# Mutating an antibody Fv against an HxlR-type protein

The target was an HTH hxlR-type domain-containing protein from Actinomycetes.

Target sequence: MAAIALTDLPGRPCPIAAALEVVGERWALLVVREITLGATRFTDIVRGTGAPRDRIAARLKTLEAEGIVMRVPRTPHRDEYALTDAGRALRPVLAALLAWGAQHAVASDEAVPPHDHDRTTEESR

Starting Fv, numbered sequentially along each chain: VH: QVQLVQSGAEVKKPGSSVKVSCKASGYTFSNSAISWVRQAPGQGLEWMGRIIPIVGITNYAQKFQGRVTITADKSTSTAYMELSSLRSEDTAVYYCARPIEPFPFPGGMDYWGQGTTVTVSS VL: QSVLTQPPSASGTPGQRVTISCSGSSSLGPGNYVNWYQQLPGTAPKLLIYDNNKRPRGVPDRFSGSKSGTSASLAISGLQSEDEADYYCAAVNHSSKSLVFGGGIKLTVL

Computed backbone of the complex, before any changes:
Amino acid sequence: MAAIALTDLPGRPCPIAAALEVVGERWALLVVREITLGATRFTDIVRGTGAPRDRIAARLKTLEAEGIVMRVPRTPHRDEYALTDAGRALRPVLAALLAWGAQHAVASDEAVPPHDHDRTTEESR
Amino acid sequence: QVQLVQSGAEVKKPGSSVKVSCKASGYTFSNSAISWVRQAPGQGLEWMGRIIPIVGITNYAQKFQGRVTITADKSTSTAYMELSSLRSEDTAVYYCARPIEPFPFPGGMDYWGQGTTVTVSS
Amino acid sequence: QSVLTQPPSASGTPGQRVTISCSGSSSLGPGNYVNWYQQLPGTAPKLLIYDNNKRPRGVPDRFSGSKSGTSASLAISGLQSEDEADYYCAAVNHSSKSLVFGGGIKLTVL
Repeated sequence: MAAIALTDLPGRPCPIAAALEVVGERWALLVVREITLGATRFTDIVRGTGAPRDRIAARLKTLEAEGIVMRVPRTPHRDEYALTDAGRALRPVLAALLAWGAQHAVASDEAVPPHDHDRTTEESR
Repeated sequence: QVQLVQSGAEVKKPGSSVKVSCKASGYTFSNSAISWVRQAPGQGLEWMGRIIPIVGITNYAQKFQGRVTITADKSTSTAYMELSSLRSEDTAVYYCARPIEPFPFPGGMDYWGQGTTVTVSS
Repeated sequence: QSVLTQPPSASGTPGQRVTISCSGSSSLGPGNYVNWYQQLPGTAPKLLIYDNNKRPRGVPDRFSGSKSGTSASLAISGLQSEDEADYYCAAVNHSSKSLVFGGGIKLTVL
């Protein structure tokens, strides 16, 4: 992972600001989410985020360069995406966003529409 | 005090289905995955699948794909595992389990139900 | 098919340090993490180690884990009679998005 000197940051020198230089762009943390959920290929990540392909490609390049994501050769012809130790250290951040979003950003009693394969008994009426 | 309390033992005939419940308490149910793991007599642990209740995402082990359905009822904080087309080799103790980290990575499961024995016999 | 291989049994004497192994080239390669479970007879499994070397709260520090290459180890120092149990390693198969358990190893305390 590349380190950011706090004195190089605009405004208040702060580790939160340094973190946002790495993961603060749109889609960056959602890419980490999809890999955490088991996505291993570019097309899986695009599908899971719903983001434009060029944005996901750019986010993956940045996250790889910053040491958050790595490619793992599974066959001679196919790499899979995985989180580094630094990338896995973002999971508590995702958990906090999930808890906050569930309480403050999503309407009460609304079910997220099921993915292609499942529905829950808690679907709204 | 996180608790996972499962439904009682069941005796089933081959070809039928079983639905095991797992009632959670002591945490925000919807924010964490629930996995199902079984263990046949004298055998090892076998992961069946999981659900992430807040988003309804499920993942199933390939061996059980097409026979297992995992669901959740957020209003009662209860997960369910239904296994259909039962065979004698499905005789096992069935566990629900929750991962140690709140976000849904299928890995270190820190909290386990007490287990539900399902016996499949003619 | 992702396979985690464990020897079927191990033994030790009280006070000894015992190391239990787990291997799997596809399941324990780069980017994969191992968890360890203890199972006493007639009980549900208990998480001992997660993410290769982290202990949940309440697990004594005489249990430790490590991972190198495609192999992982659980070490138990100061062996006690209550450590007699089955021990399972587990890892995520990223391609199938599923968890895989090793076959388990029976530890006998002599």

All structures and binding changes were computational predictions, and none was checked by experiment.

## Mutant 1: heavy-chain V55L

Heavy-chain V55, in CDR-H2, had no consistent contact with the target. When the V55L mutant was set against the starting design, its predicted binding was far superior.

L55 rested against target L37, and the Fv shifted on the target. Leucine reaches one carbon farther than valine, which probably closed a gap between hydrophobic side chains. This mutant became the working design.

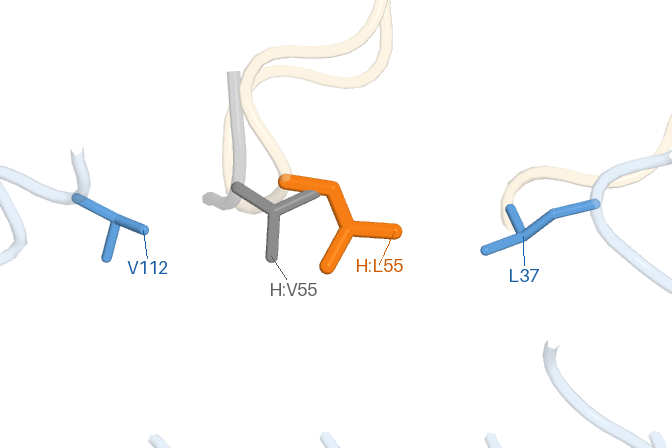
Heavy-chain V55L, with the old side chain in gray, the new one in orange, and target L37 and V112 in blue. Each close-up shows one of several predicted models, with close polar atoms joined by dashes; the text follows the consensus of the predictions, so the two can differ.

## Mutant 2: heavy-chain I54G

Heavy-chain I54, also in CDR-H2, lay against target L98. I54G rendered the Fv a weaker predicted binder than the working design and was dropped.

G54 only grazed target L98 and V112. Heavy-chain P104 gained contact with target R91, while heavy-chain F105 lost target T36. Removing the side chain likely cost useful hydrophobic cover over L98.

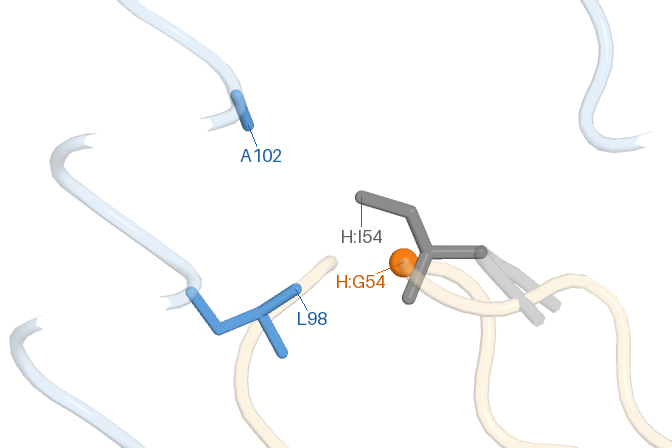
Heavy-chain I54G with target L98 and A102.

## Mutant 3: heavy-chain N31F and I54W

Heavy-chain N31, in CDR-H1, shared target L98 with heavy-chain I54. Together, N31F and I54W weakened predicted binding, and neither was kept.

F31 reached target L98, A99 and A102, and W54 stayed on L98. However, the Fv moved, separating heavy-chain F103 from target A95 and heavy-chain F105 from target T36. The added bulk may have displaced CDR-H3, though neither mutation could be blamed individually.

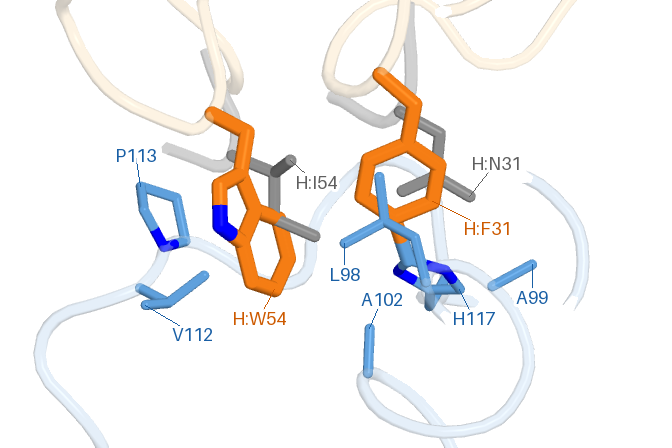
Heavy-chain N31F and I54W with target residues including L98, A99 and A102.

## Mutant 4: heavy-chain E101Q and F103Y

In CDR-H3, heavy-chain E101 formed a salt bridge with target R91, and heavy-chain F103 sat among target R33, T36, L94, A95 and L98. Where E101Q and F103Y were made, predicted affinity fell steeply, and the pair was discarded.

The complex could not be modelled reliably. Glutamine lacks the charge that paired with R91, and tyrosine brings a hydroxyl to a largely nonpolar site. Either or both could have been responsible.

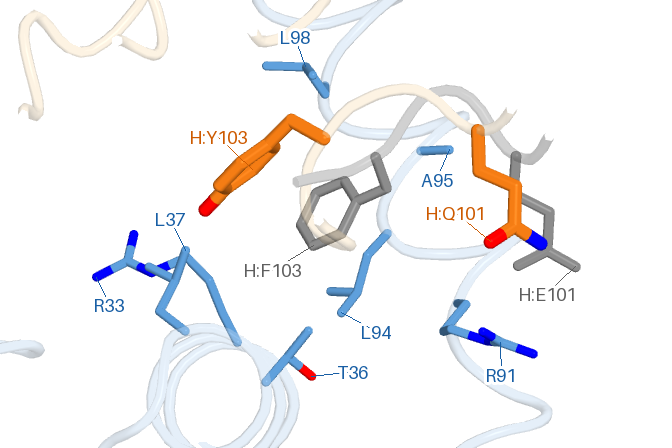
Heavy-chain E101Q and F103Y with target residues including T36, R91, L94 and L98.

## Mutant 5: heavy-chain E101R

E101R reversed the charge of the heavy-chain residue paired with target R91. The predicted change in binding was a large decrease, so E101 stayed.

No trustworthy binding geometry emerged. A plausible cause was the exchange of a salt bridge for repulsion between arginines.

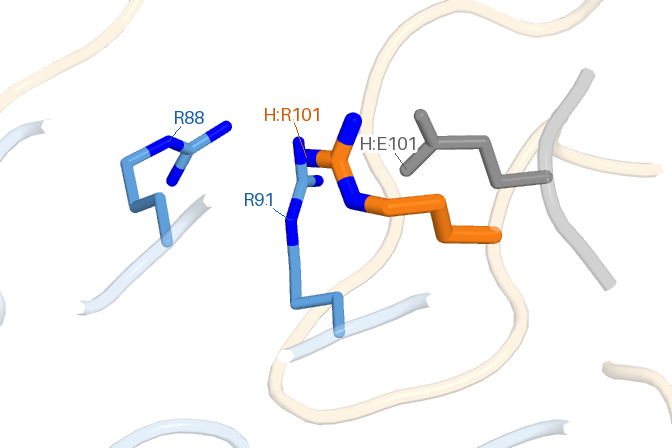
Heavy-chain E101R laid onto the earlier design's pose, with target R88 and R91.

## Mutant 6: light-chain K97Q

Light-chain K97, in CDR-L3, touched target G38 and formed a salt bridge with target D118. Compared with the working design, K97Q was about equal in predicted binding and was not adopted.

Q97 hydrogen-bonded to the backbone of target T36 and lay against L37 and G38. Heavy-chain P104 picked up target R91, light-chain H94 picked up target A82, and heavy-chain F105 lost target T36. The gains may have offset the losses, or the salt bridge may have contributed little.

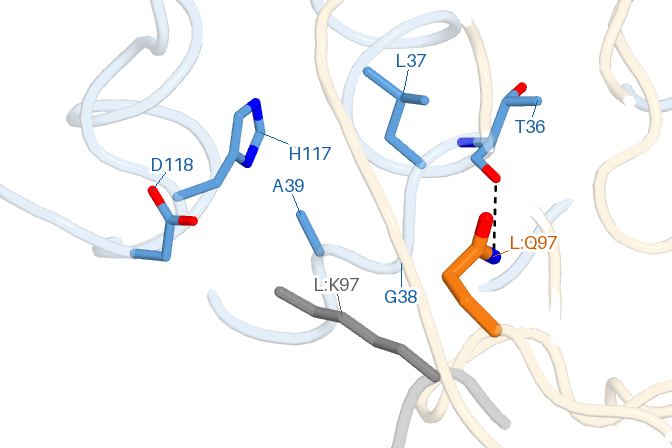
Light-chain K97Q with target residues including T36, L37, G38 and D118.

## Mutant 7: heavy-chain I57Q

Heavy-chain I57, in CDR-H2, only brushed target L37, H115 and D118. I57Q made the Fv a less potent binder in the prediction and was set aside.

Q57 retained just a glancing contact with target L37. Such faint contacts did not readily explain the loss, although a polar amide may suit the surroundings of L37 less well than isoleucine.

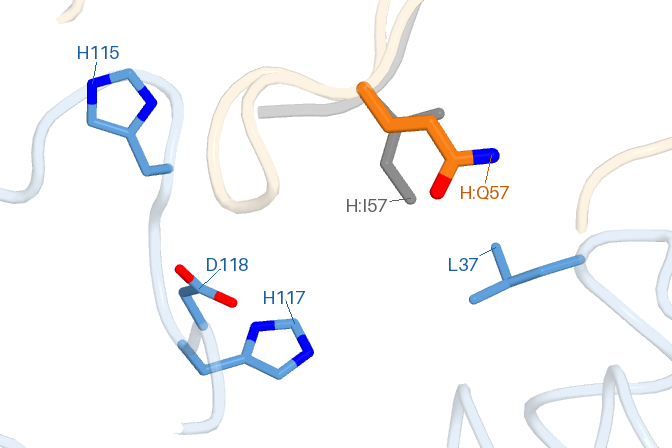
Heavy-chain I57Q with target L37, H115, H117 and D118.

## Mutant 8: light-chain P30L and Y33L

In CDR-L1, light-chain P30 skimmed target M70 and V72. Light-chain Y33 leaned on target R88 and hydrogen-bonded to both the side chain and backbone of target D85. P30L with Y33L strengthened predicted binding, and both entered the working design.

L30 settled against target V72, and its backbone hydrogen-bonded to target R74. L33 kept R88 but gave up the bonds to D85. The Fv repositioned: heavy-chain R50 gained a hydrogen bond to the backbone of target L37, and heavy-chain P102 and P104 met target A95 and T36, respectively. Heavy-chain F103 lost its packing against A95, as did heavy-chain F105 against T36, and light-chain D51 lost its salt bridge with R88.

The new seating apparently outweighed these losses, but the mutations were not tested separately.

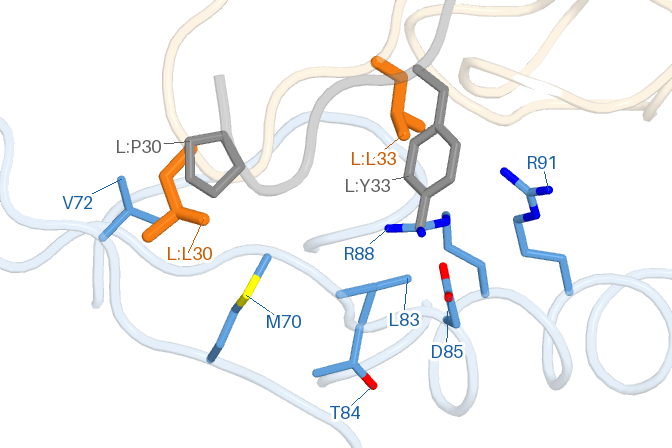
Light-chain P30L and Y33L with target residues including M70, V72, D85 and R88.

## Mutant 9: heavy-chain P53V and E101L

Heavy-chain P53, in CDR-H2, made no lasting target contact, while heavy-chain E101 still paired with target R91. With P53V and E101L in place, predicted affinity dropped sharply, and the working design was retained.

The model found no dependable placement for the Fv. Loss of the salt bridge would fit the other E101 mutants, though replacing the proline might also have reshaped CDR-H2.

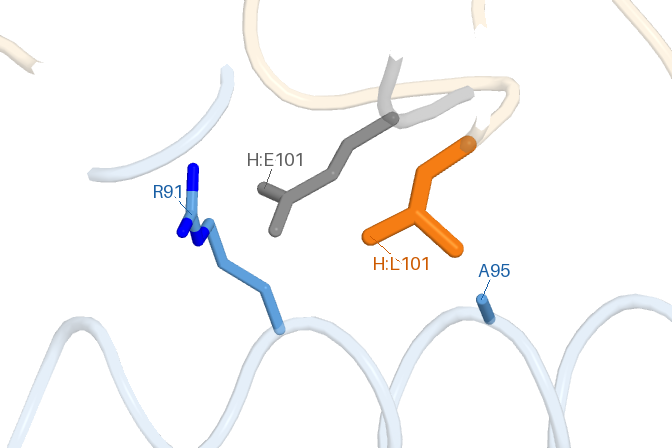
Heavy-chain E101L with target R91 and A95.

## Mutant 10: heavy-chain N31W

N31W put the largest side chain where heavy-chain N31 touched target L98. The computed effect on binding was a large decrease, and the mutation was rejected.

W31 contacted target L98 and A99, but the Fv shifted. Heavy-chain P104 left target T36 and R91, and heavy-chain F105 lost its backbone-to-backbone hydrogen bond with T36. Bulk at position 31 seemed to buy local contact at the expense of CDR-H3.

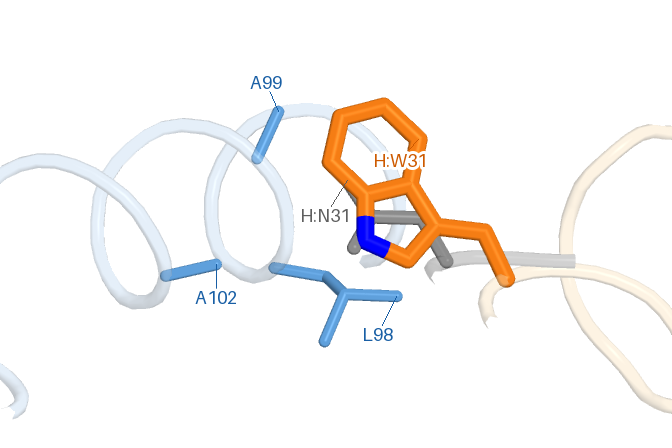
Heavy-chain N31W with target L98, A99 and A102.

## Mutant 11: heavy-chain F103W

Heavy-chain F103 now nestled among target T36, L37, L94 and L98. Set against the working design, F103W was far inferior in predicted binding and was not kept.

W103 merely grazed target A95 in an altered pose. Heavy-chain R50 lost its hydrogen bond to target L37, and heavy-chain P104 and F105 came away from target T36 and G38, respectively. The indole was probably too large for the space the phenyl ring had filled.

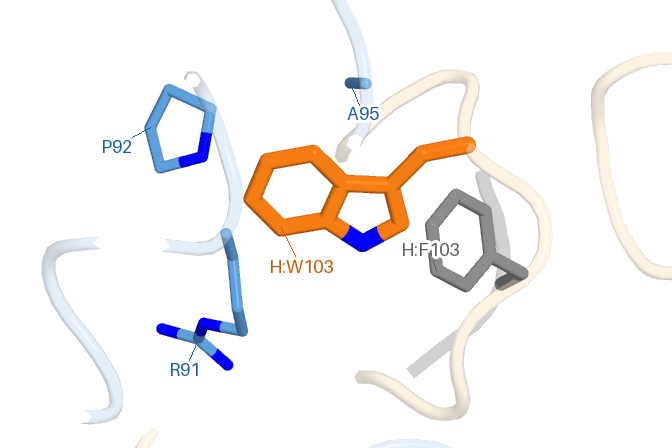
Heavy-chain F103W, the old binder laid onto the new pose, with target R91, P92 and A95.

## Mutant 12: heavy-chain F103I

F103I replaced the same heavy-chain ring, amid target T36, L37, L94 and L98, with a smaller branched side chain. It left the Fv a much weaker predicted binder, so F103 remained.

No convincing complex was obtained. Since tryptophan had also fared poorly, the site appeared to need phenylalanine's size and shape as well as its hydrophobicity.

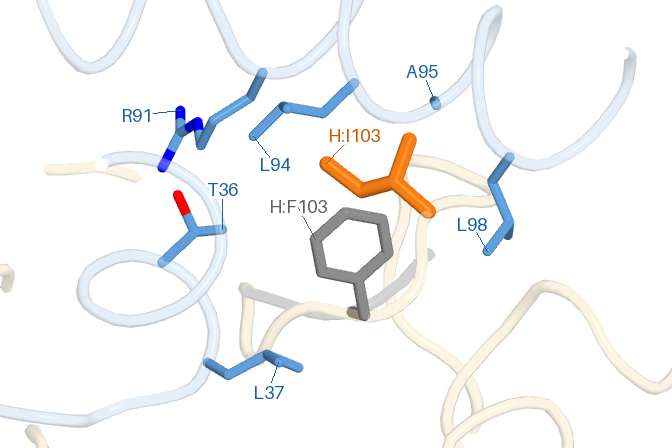
Heavy-chain F103I laid onto the earlier design's pose, with target residues including T36, L37, L94 and L98.

## Mutant 13: heavy-chain P104S

Heavy-chain P104, in CDR-H3, pressed against target T36 and R91. P104S strengthened modelled binding and was carried into the working design.

S104 touched those residues only lightly, and no contacts were gained elsewhere, so contacts did not explain the improvement. A small polar residue may have eased crowding or let the loop relax.

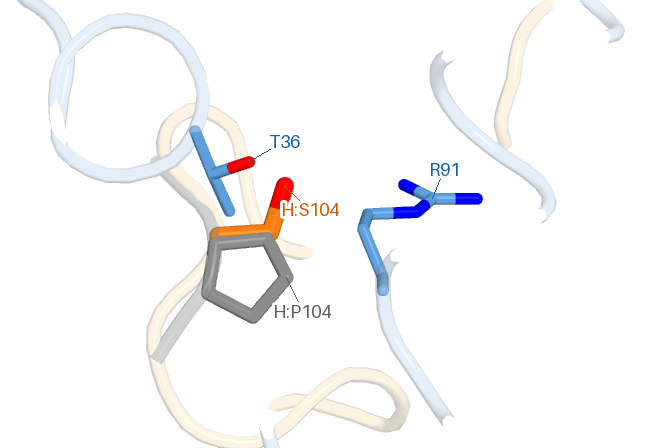
Heavy-chain P104S with target T36 and R91.

## Mutant 14: heavy-chain N31I and I54Y

Heavy-chain N31 and I54 both still rested on target L98. Where N31I and I54Y were introduced, predicted affinity plunged, and both were abandoned.

I31 contacted target A95 and L98, and Y54 contacted target L98 and A102. As the Fv moved, heavy-chain F103 reached target R33, and heavy-chain R50 lost its bond to the target L37 backbone. Extra bulk near L98 again seemed to unseat the Fv, although each mutation's share was unknown.

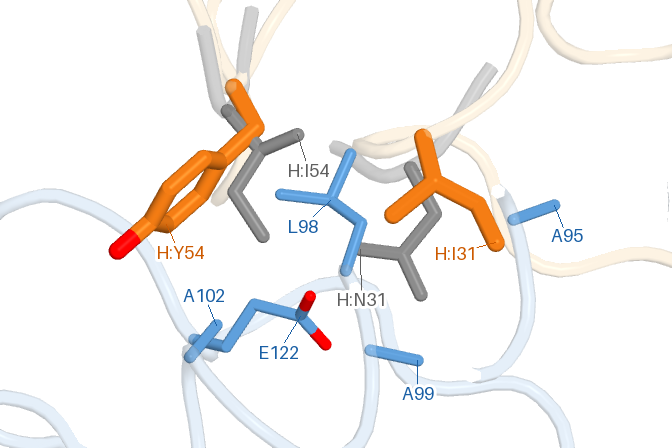
Heavy-chain N31I and I54Y with target residues including A95, L98 and A102.

## Mutant 15: heavy-chain S104F

Heavy-chain S104 made only slight contact with target T36 and R91. For S104F, the predicted change in binding was a decrease, and serine was retained.

F104 restored close packing against both residues. Proline had also packed there and trailed serine, which suggested that filling this space was unhelpful.

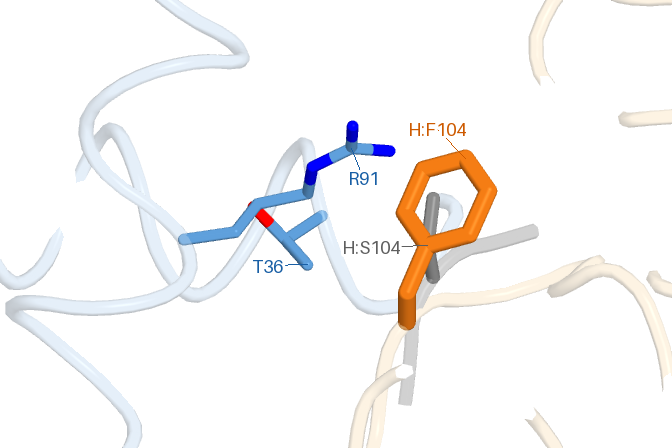
Heavy-chain S104F with target T36 and R91.

## The final design

The best design was mutant 13, carrying heavy-chain V55L and P104S and light-chain P30L and Y33L. Its predicted binding was far better than that of the starting Fv, and its interface was modelled with moderate confidence.

Final sequence: VH: QVQLVQSGAEVKKPGSSVKVSCKASGYTFSNSAISWVRQAPGQGLEWMGRIIPILGITNYAQKFQGRVTITADKSTSTAYMELSSLRSEDTAVYYCARPIEPFSFPGGMDYWGQGTTVTVSS VL: QSVLTQPPSASGTPGQRVTISCSGSSSLGLGNLVNWYQQLPGTAPKLLIYDNNKRPRGVPDRFSGSKSGTSASLAISGLQSEDEADYYCAAVNHSSKSLVFGGGIKLTVL

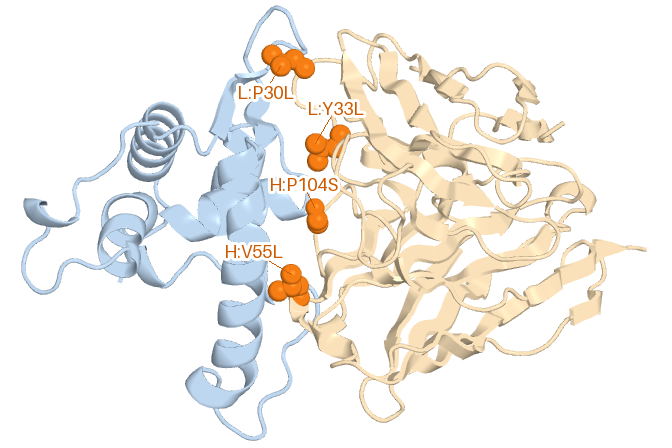
The whole final complex, with the target in pale blue, the Fv in pale orange and the side chains that differ from the start as orange spheres.

## What this target wants from a binder

The predictions favored two heavy-chain CDR-H3 anchors: a glutamate at 101, paired with target R91, and a phenylalanine at 103, among target T36, L37, L94 and L98. Beside them, small, polar S104 was preferred, and the backbone of heavy-chain F105 hydrogen-bonded to that of target T36.

In heavy-chain CDR-H2, they favored aliphatic side chains, with I54 on target L98 and both L55 and I57 on target L37. Light-chain L30 and L33, against target V72 and R88, were favored as a pair, while light-chain 97 accepted lysine or glutamine.

They disfavored removing the charge at heavy-chain 101, resizing 103, placing a ring at 104, stripping 54 to glycine or putting glutamine at 57. Mutants with more bulk at heavy-chain 31, alone or together with 54, also lost predicted affinity: they added local contacts but shifted the Fv and gave up others.